# Side-chain replacements in a nanobody against a DUF1934 domain-containing protein

The starting design is a 118-residue nanobody (VHH) that sits against the β-strands of its target, a DUF1934 domain-containing protein. Structures and binding effects alike are computed rather than measured, and may be mistaken.

Target sequence: MNNKNKVKLTLNSCSNEETICLTYLADRYVKGVNQYFRYTEVEGTGRTVTLLKVGPEEIRVIRQGDIESEQTFAVGEFRPGFYRTEQGTLQLSTQTSLVSVHLEEGLGTVEWAYEMHLAGEFVGKYQLAVLIEEAGLC

Starting nanobody sequence: QVQLQESGGGLVQPGGSLRLSCIASGRTFSIDIMGWFRQVPGKERTFVSGIILATGKTYYVNSVKGRFTISRDRAKNTVYLQMNSLKPEDTAVYYCAAMTFLFSEIYWGQGTQVTVSS

Numbering is sequential along each chain, without an antibody scheme, and residues belong to the nanobody unless assigned to the target.

CDR3 supplies much of the interface. Phe101 lies among target Tyr83, Leu90, Leu92, Met116 and Val123, while the backbones of Leu102 and Phe103 hydrogen-bond to target Arg63. Glu105 sits near the like charge of target Glu43. CDR1 meets target Glu18, Ile20, Val123 and Tyr126, CDR2 meets target Glu121 and Val123, and framework Phe37 and Trp108 rest on target Gln87. Each variant is built on and compared with the best design so far, called the parent.

## CDR3 and the flanking loops

Predicted affinity following p.Arg27Ser in CDR1 and p.Thr100Leu in CDR3 turns out lower. Arg27 grazes target Leu22, whereas serine finds no lasting partner, and Leu100 stays as marginal to target Tyr83 as threonine. Elsewhere, the Leu102 backbone loses its hydrogen bond to target Arg63, Tyr107 leaves target Glu43, and Glu105 approaches the like-charged target Glu41. These indirect changes may account for the decline.

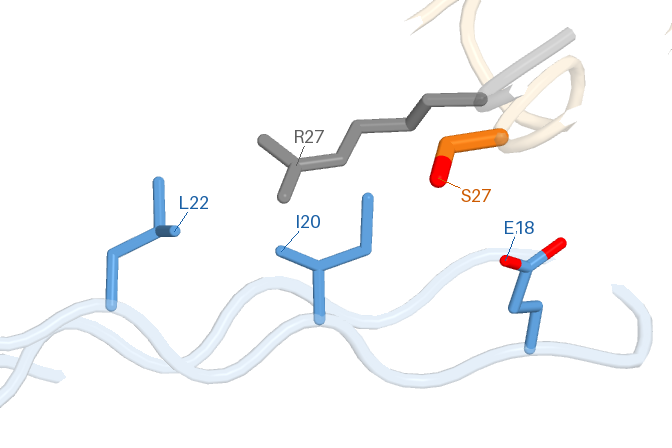
The p.Arg27Ser site with target Glu18, Ile20 and Leu22; close-ups show the old side chain in gray, the new in orange and target residues in blue. In every panel, a dashed line is a polar contact in that particular model; only those that persist from model to model count as bonds in the text.

Next to the parent, the variant with p.Arg27Tyr, p.Thr55Ser and p.Ser104Asn, one in each CDR, is predicted to bind far worse. Tyr27 reaches target Ile20, and Ser55 remains peripheral, near target Glu121 and Phe122. Asn104 keeps serine's contact with target Arg63 and hydrogen bond to target Ser69, and adds packing and a backbone hydrogen bond with target Tyr83. These apparent gains do not explain the loss.

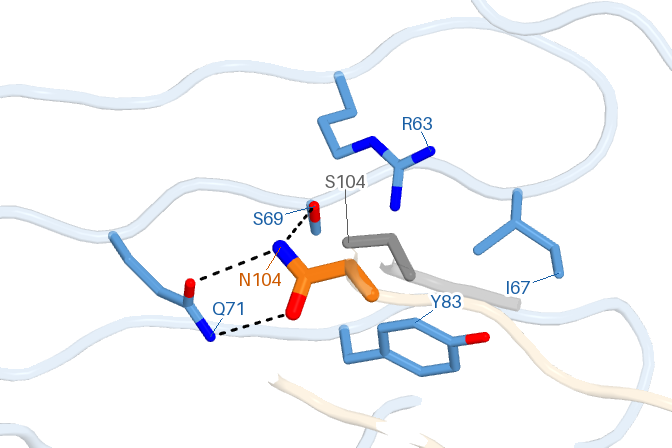
The p.Ser104Asn site with target Arg63, Ser69 and Tyr83.

Weaker binding is computed for p.Thr100Arg with p.Glu105Arg, both in CDR3. Arg105 exchanges glutamate's like-charge pairing for salt bridges to target Glu41 and Glu43. However, Arg100 loses threonine's faint contact with target Tyr83, and Ile52 comes off target Val123. The charge match looks favorable, so the cost may lie in those other changes, although the replacements cannot be judged separately.

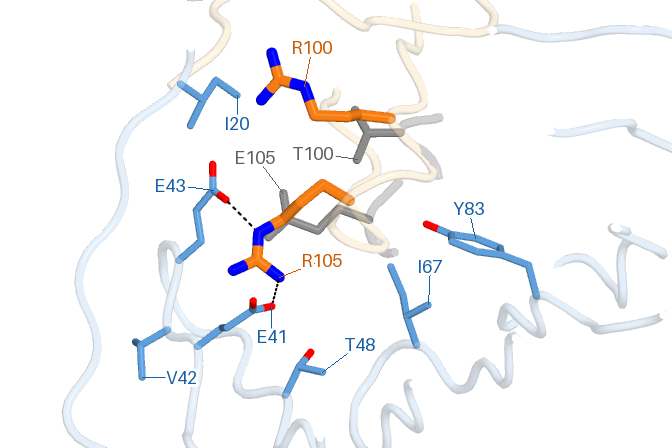
The p.Glu105Arg and p.Thr100Arg sites with target Glu41, Glu43 and Tyr83.

Under p.Tyr59Arg in CDR2 and p.Met99Glu in CDR3, predicted affinity falls steeply. In the parent, Tyr59 skims target Glu121, and Met99 skims target Tyr83 and Leu90. The variant cannot be placed reliably, so its contacts are unknown. One possible cost is stripping water from a carboxylate beside that largely nonpolar surface.

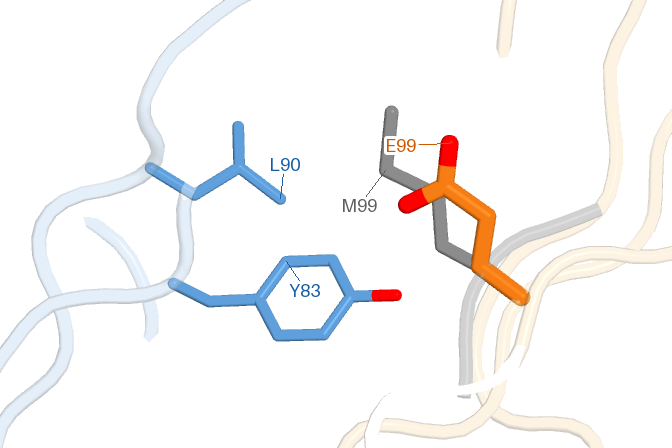
The p.Met99Glu site with target Tyr83 and Leu90.

The nanobody carrying p.Phe29Gly in CDR1 and p.Phe101Val in CDR3 greatly underperforms the parent in modelled binding. Glycine removes the ring lying against target Glu18 and Ile20, and valine is probably too short to span the hydrophobic patch from target Tyr83 to Val123. No dependable binding geometry emerges, and either loss could be responsible.

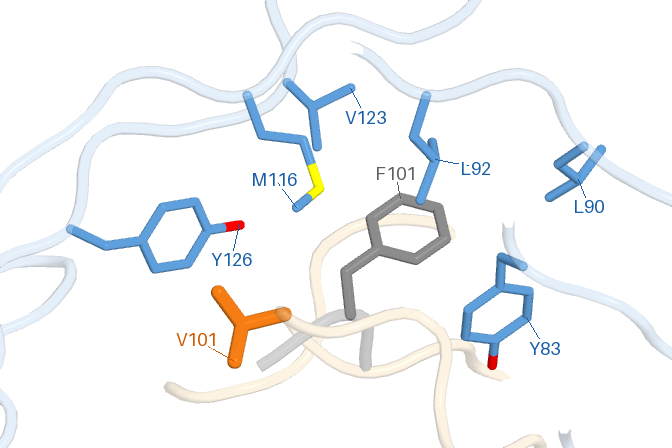
The p.Phe101Val site, with the variant laid onto the parent's pose, among target Tyr83, Leu90, Leu92, Met116 and Val123.

Against the parent, p.Phe29Lys in CDR1 with p.Ile106Trp in CDR3 is predicted to make a much poorer binder. A flexible cation replaces the ring beside target Glu18 and Ile20, and a bulky indole replaces the isoleucine resting on target Ile67. Crowding at position 106 is plausible, but the complex is too uncertain to show it.

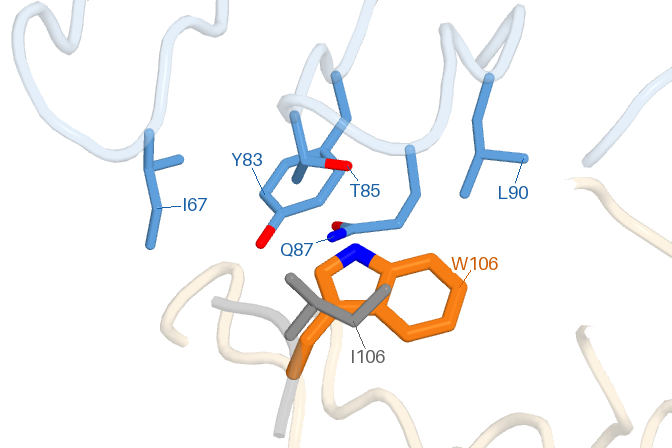
The p.Ile106Trp site with target Ile67, Tyr83 and Thr85.

Computed affinity following the CDR3 replacements p.Phe101Ile, p.Ser104Gln and p.Tyr107His turns out much lower. They alter the ring in the hydrophobic patch, the serine bonded to target Ser69 and the tyrosine bonded to target Glu43, leaving no trustworthy pose. Both aliphatic replacements of Phe101 thus accompany large losses, which suggests that its broad ring matters, though neither is made alone.

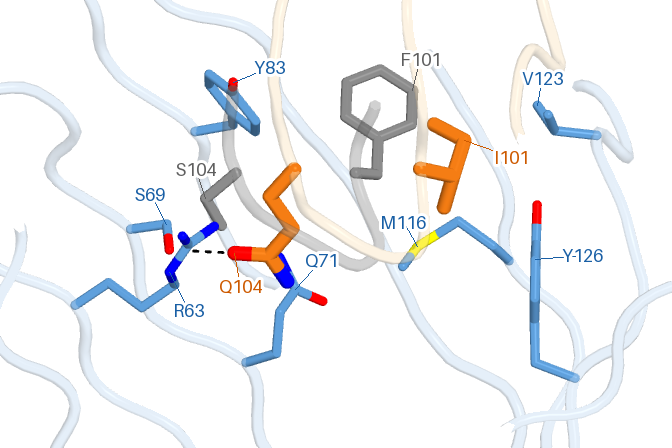
The p.Phe101Ile and p.Ser104Gln sites with target Arg63, Ser69, Tyr83 and Met116.

Compared with the parent, the variant with p.Arg27Gly in CDR1 and p.Leu102Lys in CDR3 is expected to bind far worse. Arg27 has little contact to lose, but Leu102 lies against target Leu128 with its backbone bonded to target Arg63. A positive charge may be poorly accommodated there, and glycine may loosen CDR1. The variant's placement is unresolved, so both ideas remain inferences.

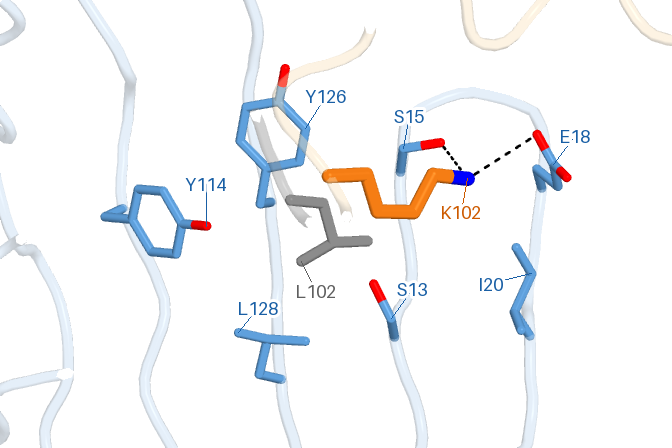
The p.Leu102Lys site with target Ser13, Tyr114, Tyr126 and Leu128.

Tighter binding is computed for p.Ser30Leu in CDR1 with p.Ser104Asn in CDR3. Ser30 has no stable partner, whereas leucine makes a nonpolar contact with target Ile20. Asn104 retains its contacts with target Arg63 and Ser69 and extends to target Ile67, hydrogen-bonding to its backbone. Ile106 gains contact with target Thr85, although the Phe103 backbone releases target Arg63. Because p.Ser104Asn also occurs in a much poorer variant, the accompanying replacements appear to matter. Both changes are carried forward in the new parent.

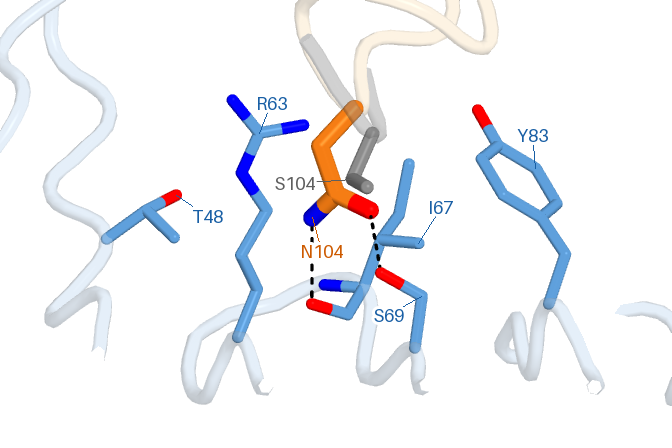
The p.Ser104Asn site with target Arg63, Ile67 and Ser69.

## The strands around target Ser13, Glu18 and Tyr126

Under p.Asp32His and p.Ile33Trp in CDR1 and p.Leu102Phe in CDR3, modelled affinity goes down sharply. His32 keeps a hydrogen bond to target Tyr126 and adds one to target Ser15. Trp33 meets target Val123, where isoleucine only brushes target Leu118. Phe102 abandons leucine's partners, target Arg63, Tyr126 and Leu128, for a surface including target Leu11, Ser13, Ile20 and Leu22. The nanobody sits differently, suggesting that the larger rings do not fit the parent's arrangement.

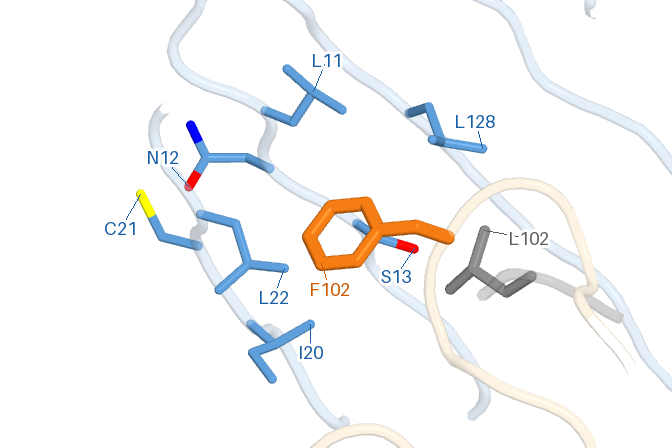
The p.Leu102Phe site with target Leu11, Asn12, Ser13, Ile20 and Leu22.

The nanobody carrying p.Phe29Arg in CDR1 with p.Phe103His and p.Glu105Lys in CDR3 outperforms the parent in predicted binding. Arg29 leaves target Ile20, stays against target Glu18 and gains a backbone hydrogen bond to target Asn16. Nearby, Arg27 forms a salt bridge with target Glu18. His103 keeps contact with target Ile20 but not target Leu22, and Leu102 reaches target Ser13. Lys105 preserves glutamate's contacts with target Glu43 and Tyr83 while reversing its charge. A better match to the target's acidic residues is a reasonable explanation, though no single replacement can be credited. All three pass into the new parent.

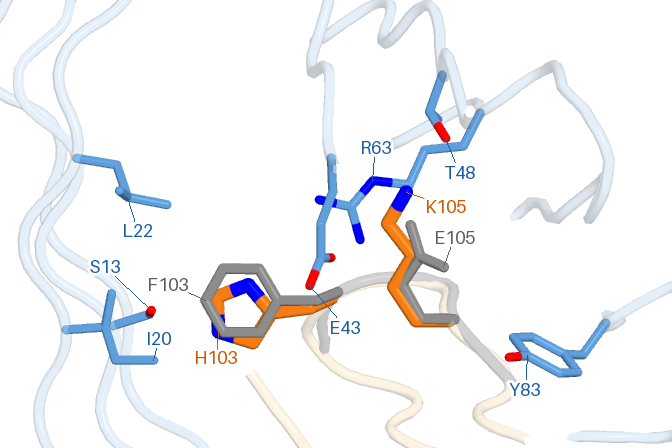
The p.Glu105Lys and p.Phe103His sites with target Ile20, Leu22, Glu43 and Tyr83.

Against this parent, p.Ile33Leu, p.Thr55Asn and p.Leu102Asn, one in each CDR, are predicted to leave binding about unchanged. Position 33 remains marginal, and Asn55 keeps threonine's hydrogen bond to target Glu121 while losing contact with target Phe122. Asn102 gives up packing against target Leu128 but hydrogen-bonds to target Ser13, Ser15 and Tyr114, with its backbone still bonded to target Arg63. Those hydroxyl groups may let a leucine-sized amide compensate for lost nonpolar contact. The parent is retained.

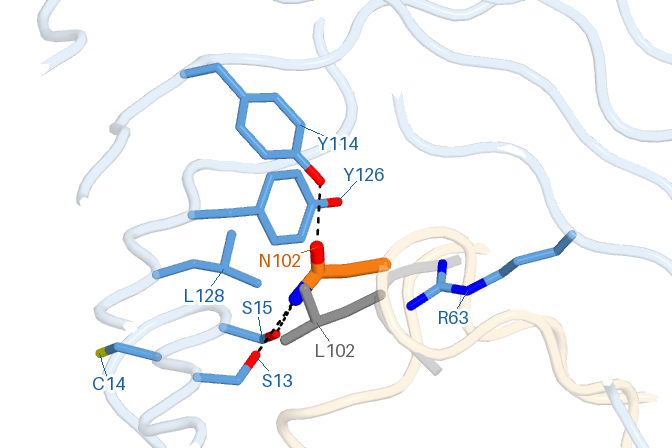
The p.Leu102Asn site with target Ser13, Ser15, Arg63 and Tyr114.

Next to the parent, the variant with p.Ile33Leu, p.Ile52Phe and p.Leu102Phe is modelled to bind far worse. Leu33 again contributes little, and Phe52 in CDR2 trades target Glu121 for target Leu118. Phe102 gains target Leu11 and Leu22 but leaves target Tyr126. The salt bridge to target Glu18 passes from Arg27 to Arg29, which loses its backbone bond to target Asn16. Both Phe102 variants fare badly, so the ring may be too bulky here, although each carries other replacements.

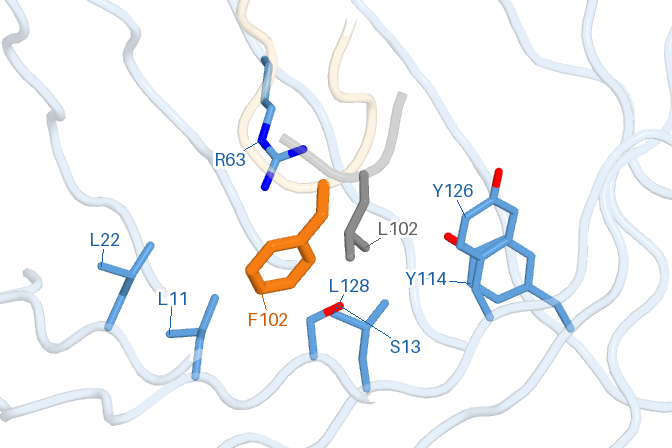
The p.Leu102Phe site with target Leu11, Ser13, Leu22 and Leu128.

Much weaker binding is computed for p.Arg27Ser and p.Asp32Arg in CDR1 with p.Thr55Ile in CDR2. Ser27 forfeits the salt bridge to target Glu18. Arg32 pairs with that glutamate and bonds to target Ser13, giving up aspartate's hydrogen bond to target Tyr126. Ile55 lacks the hydroxyl suited to target Glu121 and lies against target Asn16 instead. The nanobody adopts another orientation, suggesting that the lost polar contacts help to position it.

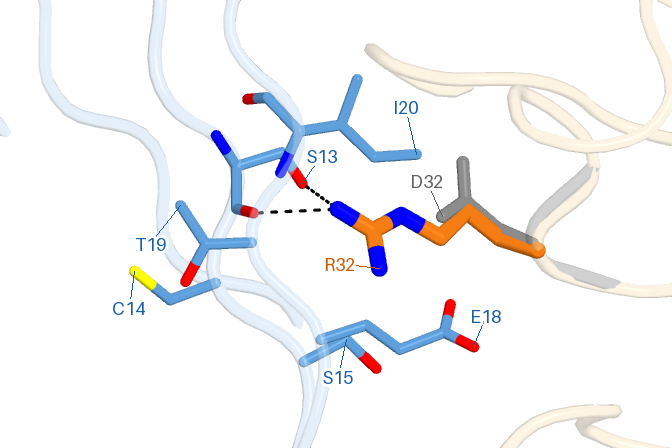
The p.Asp32Arg site, with the parent laid onto the variant's pose, beside target Ser13, Ser15 and Glu18.

Under p.Thr55Leu in CDR2 and p.Leu102Ile in CDR3, expected affinity goes down. Leu55 still touches target Phe122 but loses the hydrogen bond to target Glu121. Ile102 shifts from target Tyr126 and Leu128 toward target Cys14, Ser15 and Ile20, and its backbone no longer bonds to target Arg63. Asn104 also releases target Ile67. Branching close to the backbone may displace CDR3, and new contacts from CDR1 and Ile52 apparently do not compensate.

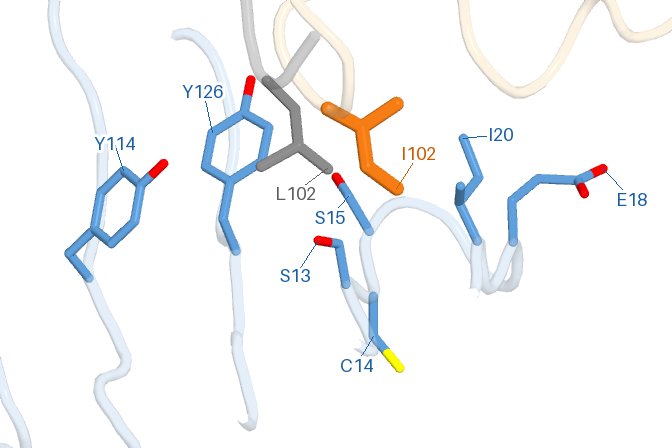
The p.Leu102Ile site with target Ser13, Cys14, Ser15, Ile20 and Tyr126.

## The surface around target Arg63 and Tyr83

The nanobody carrying p.Asn104Asp and p.Ile106Asp in CDR3 surpasses the parent in predicted binding. Asp104 relinquishes target Ile67, keeps the hydrogen bond to target Ser69 and forms a salt bridge with target Arg63. Asp106 stays against target Ile67 and exchanges contact with target Thr85 for packing and a hydrogen bond with target Tyr83. Meanwhile, Arg27 and His103 leave target Ile20, and the Lys105 backbone releases target Tyr83. Short carboxylates plausibly suit the target's arginine and tyrosine hydroxyl, though their separate contributions are unknown. Both replacements are kept.

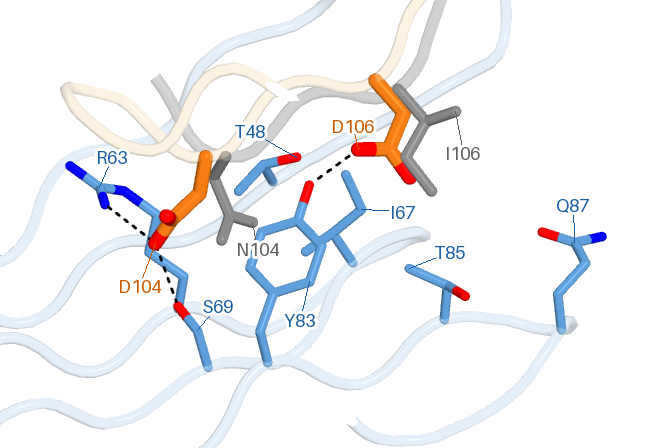
The p.Asn104Asp and p.Ile106Asp sites with target Arg63, Ile67, Ser69 and Tyr83.

## The interface as a whole

The best design combines p.Phe29Arg, p.Ser30Leu, p.Phe103His, p.Ser104Asp, p.Glu105Lys and p.Ile106Asp. It is predicted to bind far better than the starting design, and its interface is modelled with confidence.

Final nanobody sequence: QVQLQESGGGLVQPGGSLRLSCIASGRTRLIDIMGWFRQVPGKERTFVSGIILATGKTYYVNSVKGRFTISRDRAKNTVYLQMNSLKPEDTAVYYCAAMTFLHDKDYWGQGTQVTVSS

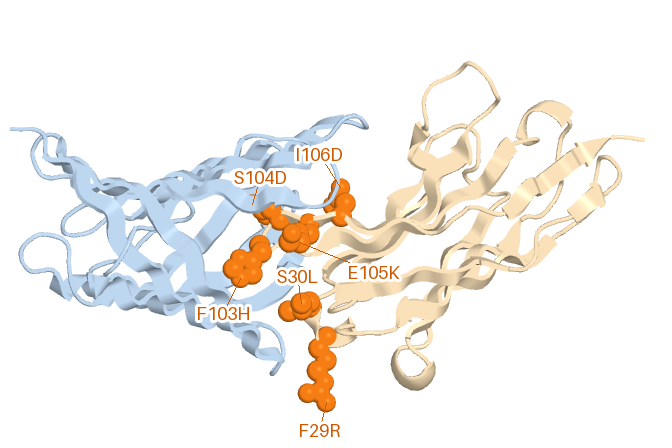
The whole final complex, with the target in pale blue, the nanobody in pale orange and side chains that differ from the start as orange spheres.

The predictions favor a hydrophobic center surrounded by matched charges and hydrogen bonds, although each positional preference is inferred from combined replacements. Aromatic Phe101 covers the patch around target Leu90 and Met116, and Leu30 adds nonpolar contact with target Ile20. Position 102 suits leucine and appears to tolerate asparagine. Positive side chains at 27 and 105 pair with target Glu18 and Glu43, respectively, while aspartates at 104 and 106 engage target Arg63 and Tyr83. Polar Asp32, Thr55 and His103 hydrogen-bond to target Tyr126, Glu121 and Ser13, in that order.

The predictions disfavor variants that shrink Phe101, put lysine, phenylalanine or isoleucine at 102, or introduce glutamate at 99 or tryptophan at 106. Variants that remove Arg27 or Asp32, or make position 55 nonpolar, also fare poorly. Added contacts alone are an unreliable guide, and the favored designs complement the target's local chemistry while preserving the nanobody's orientation.